Engineer: Which residue stands out at this site?

Analyst: A tryptophan on a loop of the target, a cyclohexyl-isocyanide hydratase from Adhaeribacter. Every structure and outcome here is a prediction, with no binding measurements behind it.

Engineer: The binder is a nanobody, and both chains are numbered sequentially.

Target: MRLVELTARKPLDYKNFFLQGLRDHPDCFRTSPADELWAYFPTEGTTESFTLAAVSNQAEIMGVVSFERETSVNMRHKALLYRMYVGLNFAGQGIGKMLINNTINRARQLSGLEQIYLTVIATNTKAKNLYQSFGFESFSHEKNAIKTPAGNYYHEEQMVLFL

Starting binder, our first reference: QVQLVESGGGLVQAGGSLRLSCAASGRGFGLYNMGWFRQAPGKERESVAAIRGISGATHYADSVKGRFTISRDNSKNTVYLQMNSLKPEDTAVYYCAAKYLSADPEVSLITYWGQGTQVTVSS

In silico complex, binder last:
Amino acid sequence: MRLVELTARKPLDYKNFFLQGLRDHPDCFRTSPADELWAYFPTEGTTESFTLAAVSNQAEIMGVVSFERETSVNMRHKALLYRMYVGLNFAGQGIGKMLINNTINRARQLSGLEQIYLTVIATNTKAKNLYQSFGFESFSHEKNAIKTPAGNYYHEEQMVLFL
Amino acid sequence: QVQLVESGGGLVQAGGSLRLSCAASGRGFGLYNMGWFRQAPGKERESVAAIRGISGATHYADSVKGRFTISRDNSKNTVYLQMNSLKPEDTAVYYCAAKYLSADPEVSLITYWGQGTQVTVSS
Repeated sequence: MRLVELTARKPLDYKNFFLQGLRDHPDCFRTSPADELWAYFPTEGTTESFTLAAVSNQAEIMGVVSFERETSVNMRHKALLYRMYVGLNFAGQGIGKMLINNTINRARQLSGLEQIYLTVIATNTKAKNLYQSFGFESFSHEKNAIKTPAGNYYHEEQMVLFL
Repeated sequence: QVQLVESGGGLVQAGGSLRLSCAASGRGFGLYNMGWFRQAPGKERESVAAIRGISGATHYADSVKGRFTISRDNSKNTVYLQMNSLKPEDTAVYYCAAKYLSADPEVSLITYWGQGTQVTVSS
């Protein structure tokens, strides 16, 4: 198992990984191929905007995380962590910890960056515990923040790590 | 959740211009990637343009590159599509769309849609 940086040059590998996970999410909207290219590859491939993947010895994507520093002048001290997913067949192997740790290590090299934030479903206790183990703390909770097309609700929390 | 309302559609002659607006309500506009899609009669909905919430990076369908410009104003919770050099084949219902930037995949892959605005380009 090794960490690699994914780029927009091979967006299909990233998309196919998420499509495997989407079969458990019947609310997902069907999209055109052009939309999927733009919608599924999240980052620009720079030191401030990157996607990490854990890959097996067979080059299978096992988990991903995306990081993006704010570009607005007044928000350059902040970065977002998002689209954090470990494939169900690879759960329990410390992959999530590795992805987050390496993301934080890269973030600490960025001059003037002071905090990383994320949003997470409030009931996702495994993810929240993992983020908390790195020092992320919840600072916001929004009841019924997300309504799915099927009419179900998710509460959303925002968490922050000060570097 | 975000609610999206499009405006600015109408009838225009070929070669003309229109500016579409999409007003977003709800919290966290900056945490949404935004896009414009269109659907002509009898065709599948297709992507036109997208703009990322955090980076502001833009992407365009090949058929509109150089003619259309997407932009966003986070202070007004609004995304725009400036459409120049319009052609009859641009005739469609145009939809605003949003995807939330969450750590959780079951939320970050949901697309929220507006009701659409008609654009008709006469020859």

The first round changes the binder's Leu109 to histidine. How does Leu109His fare?

Analyst: It ranks about the same, so the reference stays. Leucine in CDR3 rests against the target's Phe18 and Leu22, while histidine only grazes its Asp35. That hydrophobic contact seems dispensable.

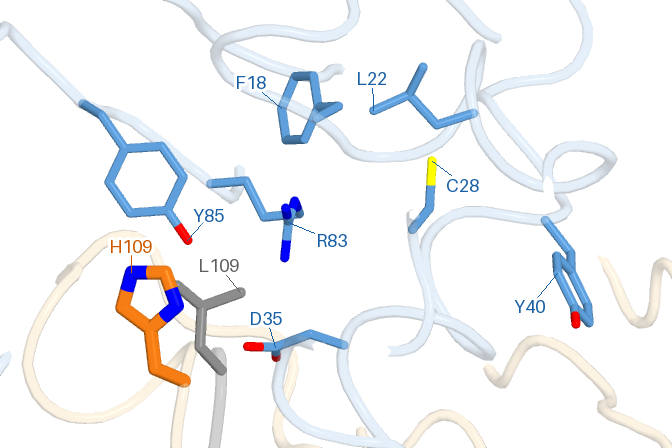
Leu109His near the target's Phe18, Leu22 and Asp35, with the old side chain gray, the new one orange and target residues blue. Dashes in these pictures mark polar contacts in a single prediction; the description keeps to bonds found in a majority of the models.

Engineer: What about Asp104Pro in CDR3?

Analyst: It ranks far worse, with no reliable placement. Aspartate lies against the target's Val120 and Ile121 and hydrogen-bonds to its Ile121 backbone and Asn124. Proline's side chain cannot make those bonds and may distort the loop.

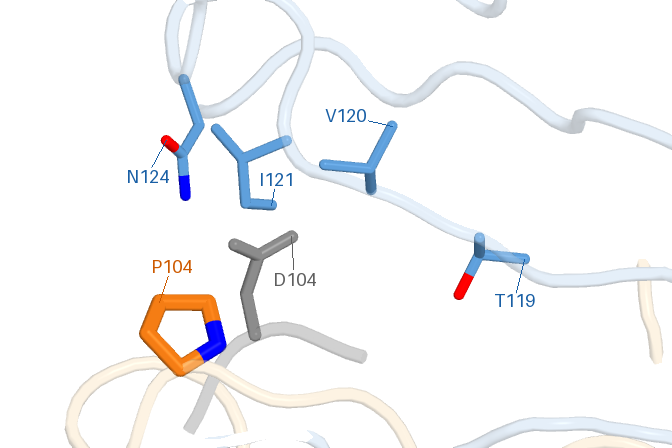
Asp104Pro with the target's Val120, Ile121 and Asn124.

Engineer: And Ser55Trp/Ser102Lys together?

Analyst: The pair is expected to hurt greatly, and its binding mode is uncertain. Ser55 in CDR2 hydrogen-bonds to the target's Glu68 and Thr71, while Ser102 in CDR3 pairs backbones with its Arg83. Larger side chains may crowd either spot, but neither change can be blamed individually.

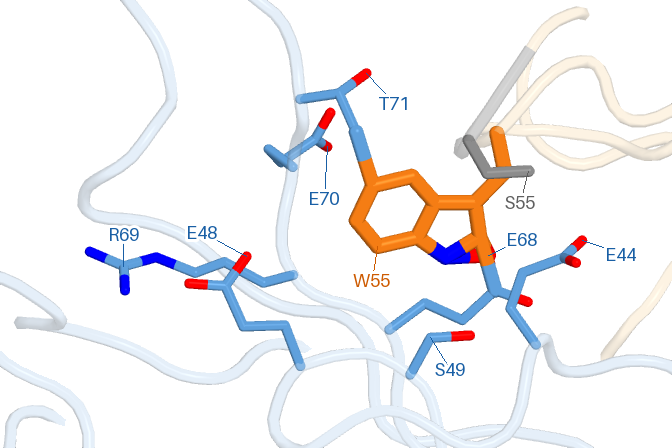
Ser55Trp with the target's Glu68, Arg69 and Thr71.

Engineer: How does Ser102Pro do?

Analyst: It ranks worse. Proline touches the target's Leu80 and makes a backbone hydrogen bond to its Thr119, but the pairing with its Arg83 disappears. Proline lacks an amide hydrogen and restricts the backbone, which plausibly explains the loss.

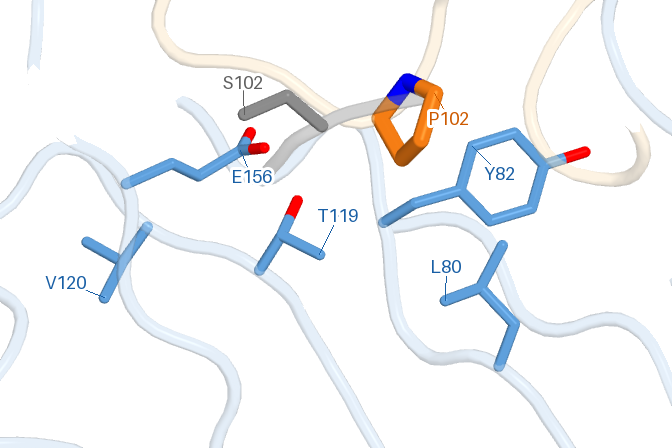
Ser102Pro with the target's Leu80, Tyr82 and Thr119.

Engineer: Next door in CDR3, what does Leu101Asp do?

Analyst: It is predicted to bind more weakly. Leucine nestles against the target's Leu80 and Tyr82. Aspartate keeps the Tyr82 contact and forms a salt bridge with the target's Arg83, but that apparently cannot replace the hydrophobic fit against Leu80.

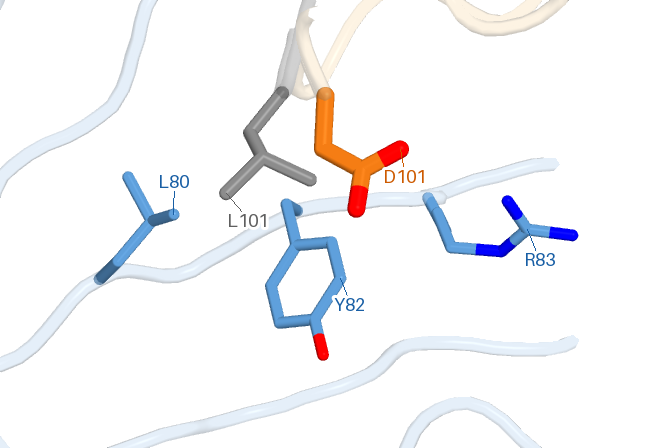
Leu101Asp with the target's Leu80, Tyr82 and Arg83.

Engineer: And Leu101Ile?

Analyst: This change is also expected to hurt. Isoleucine still touches the target's Leu80 and Tyr82, but the binder's Leu31, Tyr100 and Ile110 each lose a packing contact. Branching closer to the backbone may shift the loop, so shape seems to matter alongside hydrophobicity.

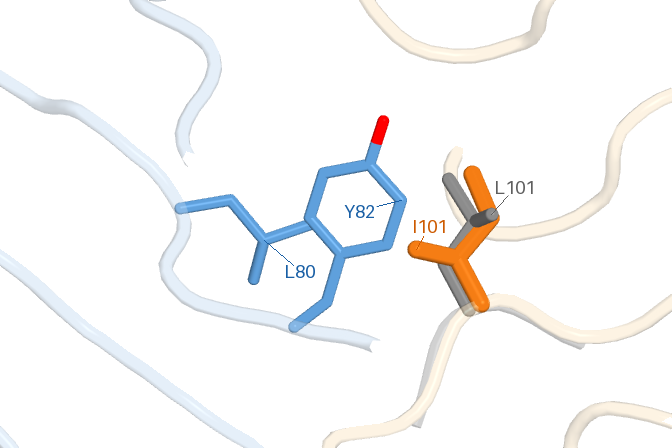
Leu101Ile with the target's Leu80 and Tyr82.

Engineer: Where does Tyr100Thr land?

Analyst: It ranks worse. The CDR3 tyrosine lies against the target's Thr119 and Ile146, whereas threonine makes no lasting contact, probably because it is too short. The binder's Tyr112 also loses its hydrogen bond to the backbone of the target's Lys147.

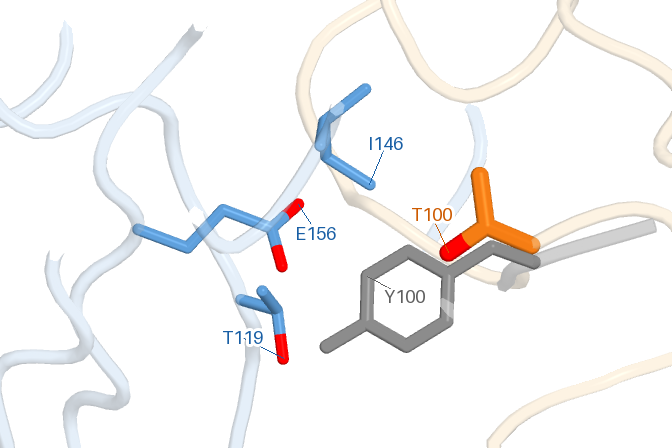
Tyr100Thr with the target's Thr119, Ile146 and Glu156.

Engineer: In CDR2, what happens with Ser55Arg?

Analyst: It is predicted to bind more tightly and becomes the reference. Serine's hydrogen bonds to the target's Glu68 and Thr71 give way to salt bridges with its Glu44 and Glu48 and a hydrogen bond to its Arg69 backbone. The binder's Arg52 also gains a salt bridge with that Glu68. A long, positive side chain appears to suit this acidic patch, despite the target's nearby Arg76.

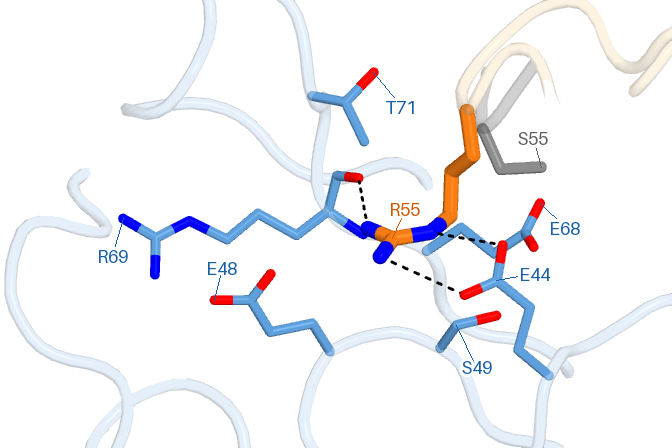
Ser55Arg with the target's Glu44, Glu48, Glu68 and Arg69.

Engineer: On that reference, how about Leu101Trp?

Analyst: It ranks far worse and yields no trustworthy complex. The large ring probably cannot fit where leucine meets the target's Leu80 and Tyr82. With aspartate and isoleucine also falling short, this spot seems selective for leucine's size and shape.

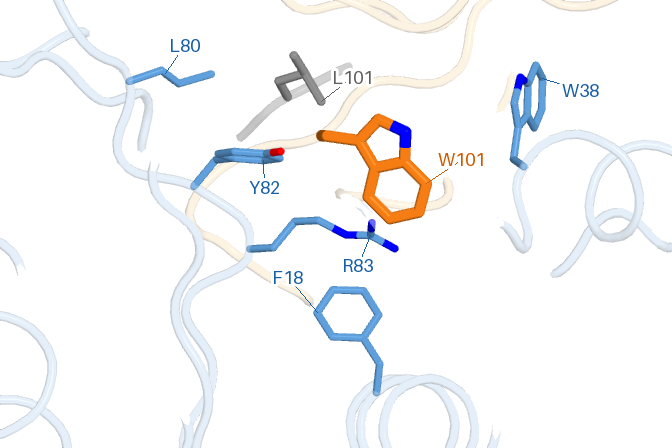
Leu101Trp with the target's Leu80, Tyr82 and Arg83.

Engineer: Further along CDR3, what of Ile110Pro?

Analyst: Expect it to hurt badly, with the binder's position left uncertain. Isoleucine sits against the target's Thr148 and Pro149. Proline may both give up that packing and force an unsuitable bend in the loop.

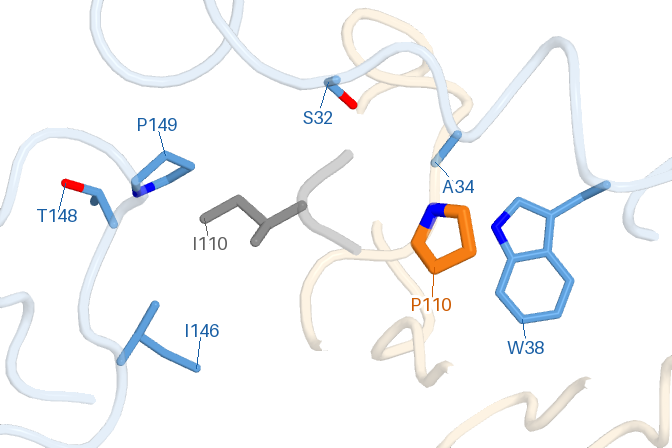
Ile110Pro laid onto the earlier design's pose, with the target's Ile146, Thr148 and Pro149.

Engineer: How does Tyr100Arg/Thr111Ser compare?

Analyst: The pair ranks better and is carried forward. Arg100 trades tyrosine's packing on the target's Thr119 and Ile146 for a salt bridge with its Glu156. Unlike threonine at position 100, arginine has the reach and charge for that acid. Ser111 keeps a hydrogen bond to the target's Trp38 and adds one to its Asp35. This round cannot divide the credit.

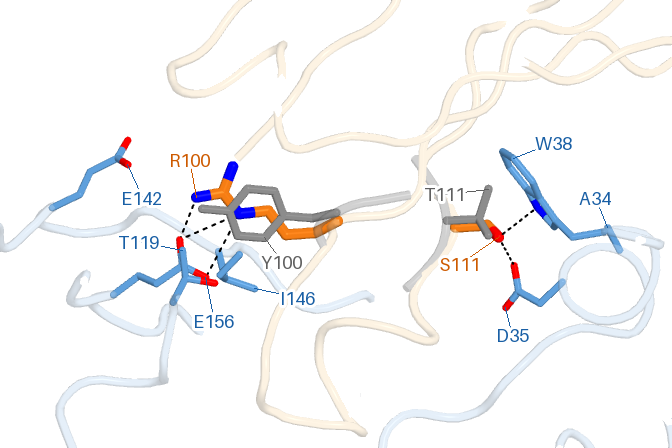
Tyr100Arg/Thr111Ser with the target's Asp35, Trp38, Ile146 and Glu156.

Engineer: And Tyr112Ala, at the end of CDR3?

Analyst: It is predicted to bind much more weakly. Tyrosine hydrogen-bonds to the backbone of the target's Lys147, while alanine has no stable contact. The binder's Leu31, Arg45 and Ala50 lose packing too, suggesting that the tyrosine helps position the whole nanobody.

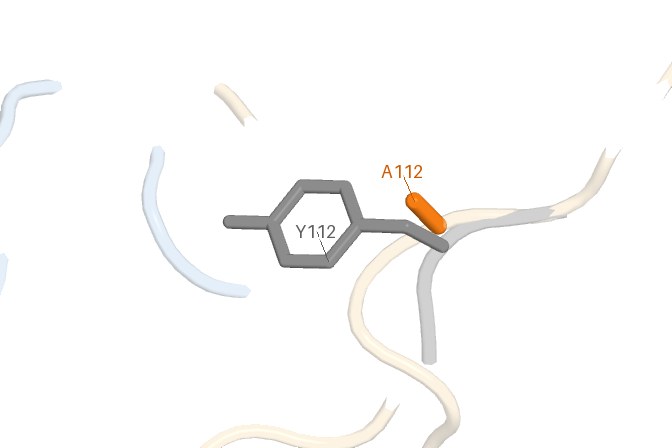
Tyr112Ala, with the old binder laid onto the new pose.

Engineer: Back at position 109, what does Leu109Gly do?

Analyst: It ranks far worse, without a dependable binding mode. Leucine's contact with the target's Phe18 and Leu22 is unlikely to be the whole reason, since histidine loses it at no clear cost. Glycine may leave a cavity or make CDR3 too flexible.

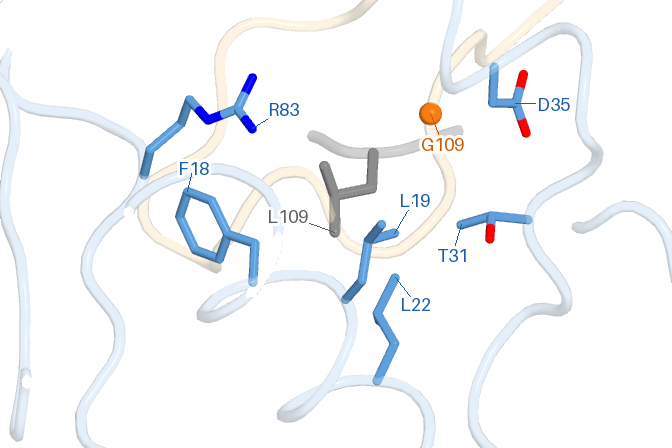
Leu109Gly laid onto the earlier design's pose, with the target's Phe18, Leu22 and Asp35.

Engineer: In CDR1, how does Asn33Asp fare?

Analyst: It is expected to help and becomes the reference. Both side chains hydrogen-bond to the target's Tyr40, so the direct contact doesn't explain the gain. The binder's Arg52 loses its salt bridge with the target's Glu44 and gains a hydrogen bond to its Tyr82, while the binder's Arg100 now touches the target's Ile146. The new charge may help arrange those arginines.

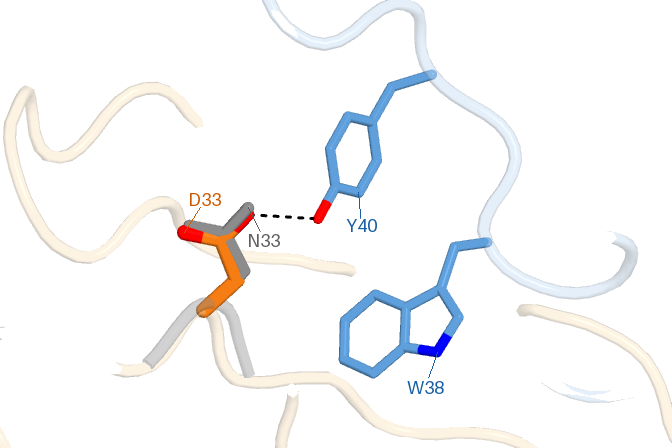
Asn33Asp with the target's Trp38 and Tyr40.

Engineer: What about the reversal Ser111Thr?

Analyst: It makes no clear difference to the ranking, so serine stays. Both hydrogen-bond to the target's Trp38, with serine touching its Ala34 and threonine leaning on the tryptophan itself. This suggests that Arg100 supplies most of the earlier pair's gain.

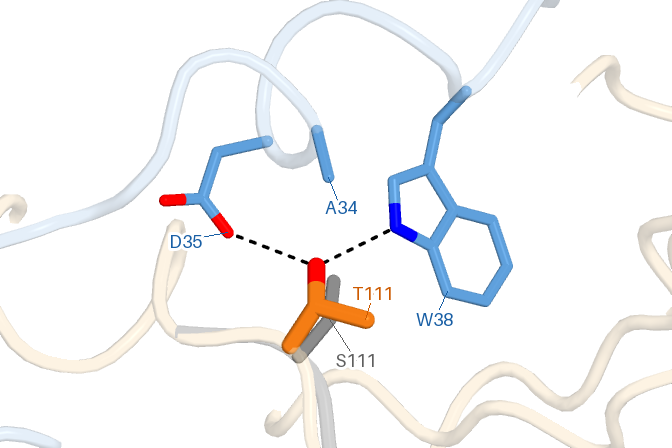
Ser111Thr with the target's Ala34, Asp35 and Trp38.

Engineer: And Arg55Asn in CDR2?

Analyst: It ranks worse, so arginine stays. Asparagine hydrogen-bonds to the target's Glu68 and Thr71, much as serine does, but forfeits the salt bridges with its Glu44 and Glu48. The binder's Arg52 also loses its bridge to that Glu68. Neutral hydrogen bonds seem a poorer match here than positive charge.

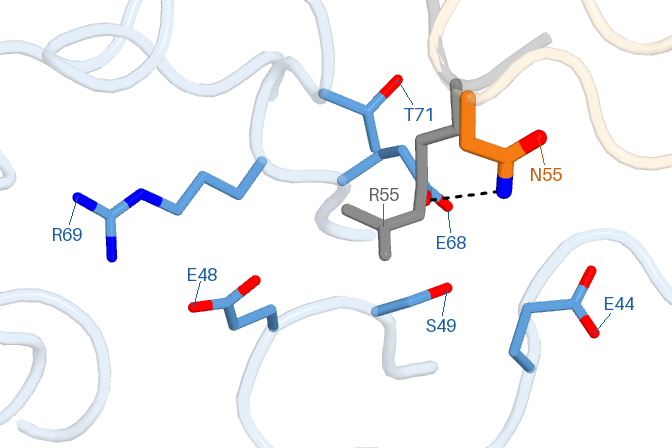
Arg55Asn with the target's Glu44, Glu48, Glu68 and Thr71.

Engineer: Which design comes out best overall?

Analyst: The one carrying Asn33Asp/Ser55Arg/Tyr100Arg/Thr111Ser. It ranks far better than the start, and its interface is predicted with confidence.

Final binder: QVQLVESGGGLVQAGGSLRLSCAASGRGFGLYDMGWFRQAPGKERESVAAIRGIRGATHYADSVKGRFTISRDNSKNTVYLQMNSLKPEDTAVYYCAAKRLSADPEVSLISYWGQGTQVTVSS

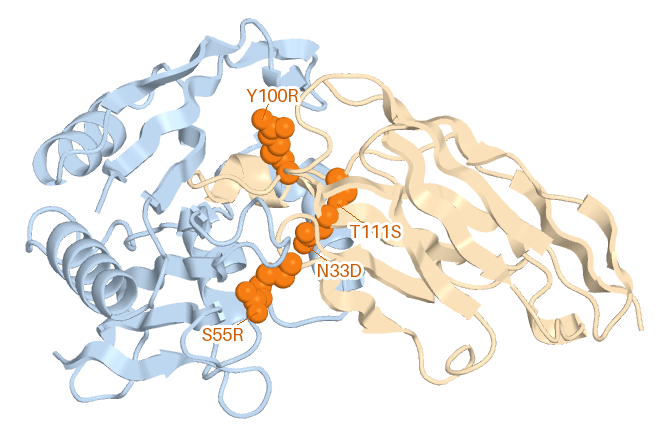
The whole final complex, with the target pale blue, the binder pale orange and side chains that differ from the start as orange spheres.

Engineer: So what does this target want from a binder?

Analyst: The predictions favor a well-fitted CDR3 supported by long, positive side chains: the binder's Arg55 for the target's Glu44 and Glu48, and probably Arg100 for its Glu156. They also prefer aspartate to asparagine at binder position 33, beside the target's Tyr40.

Within CDR3, they favor Leu101 against the target's Leu80 and Tyr82, Ser102 paired with its Arg83 backbone, and Asp104 bonded to its Ile121 and Asn124. Ile110 against the target's Thr148 and Pro149, and Tyr112 reaching its Lys147 backbone, hold the other end. Binder position 109 accepts leucine or histidine, and 111 takes either small hydroxyl side chain for the target's Trp38.

In the binder, they argue against proline at 102, 104 or 110, against short replacements such as Thr100, Gly109 or Ala112, and against acidic, beta-branched or oversized side chains at 101.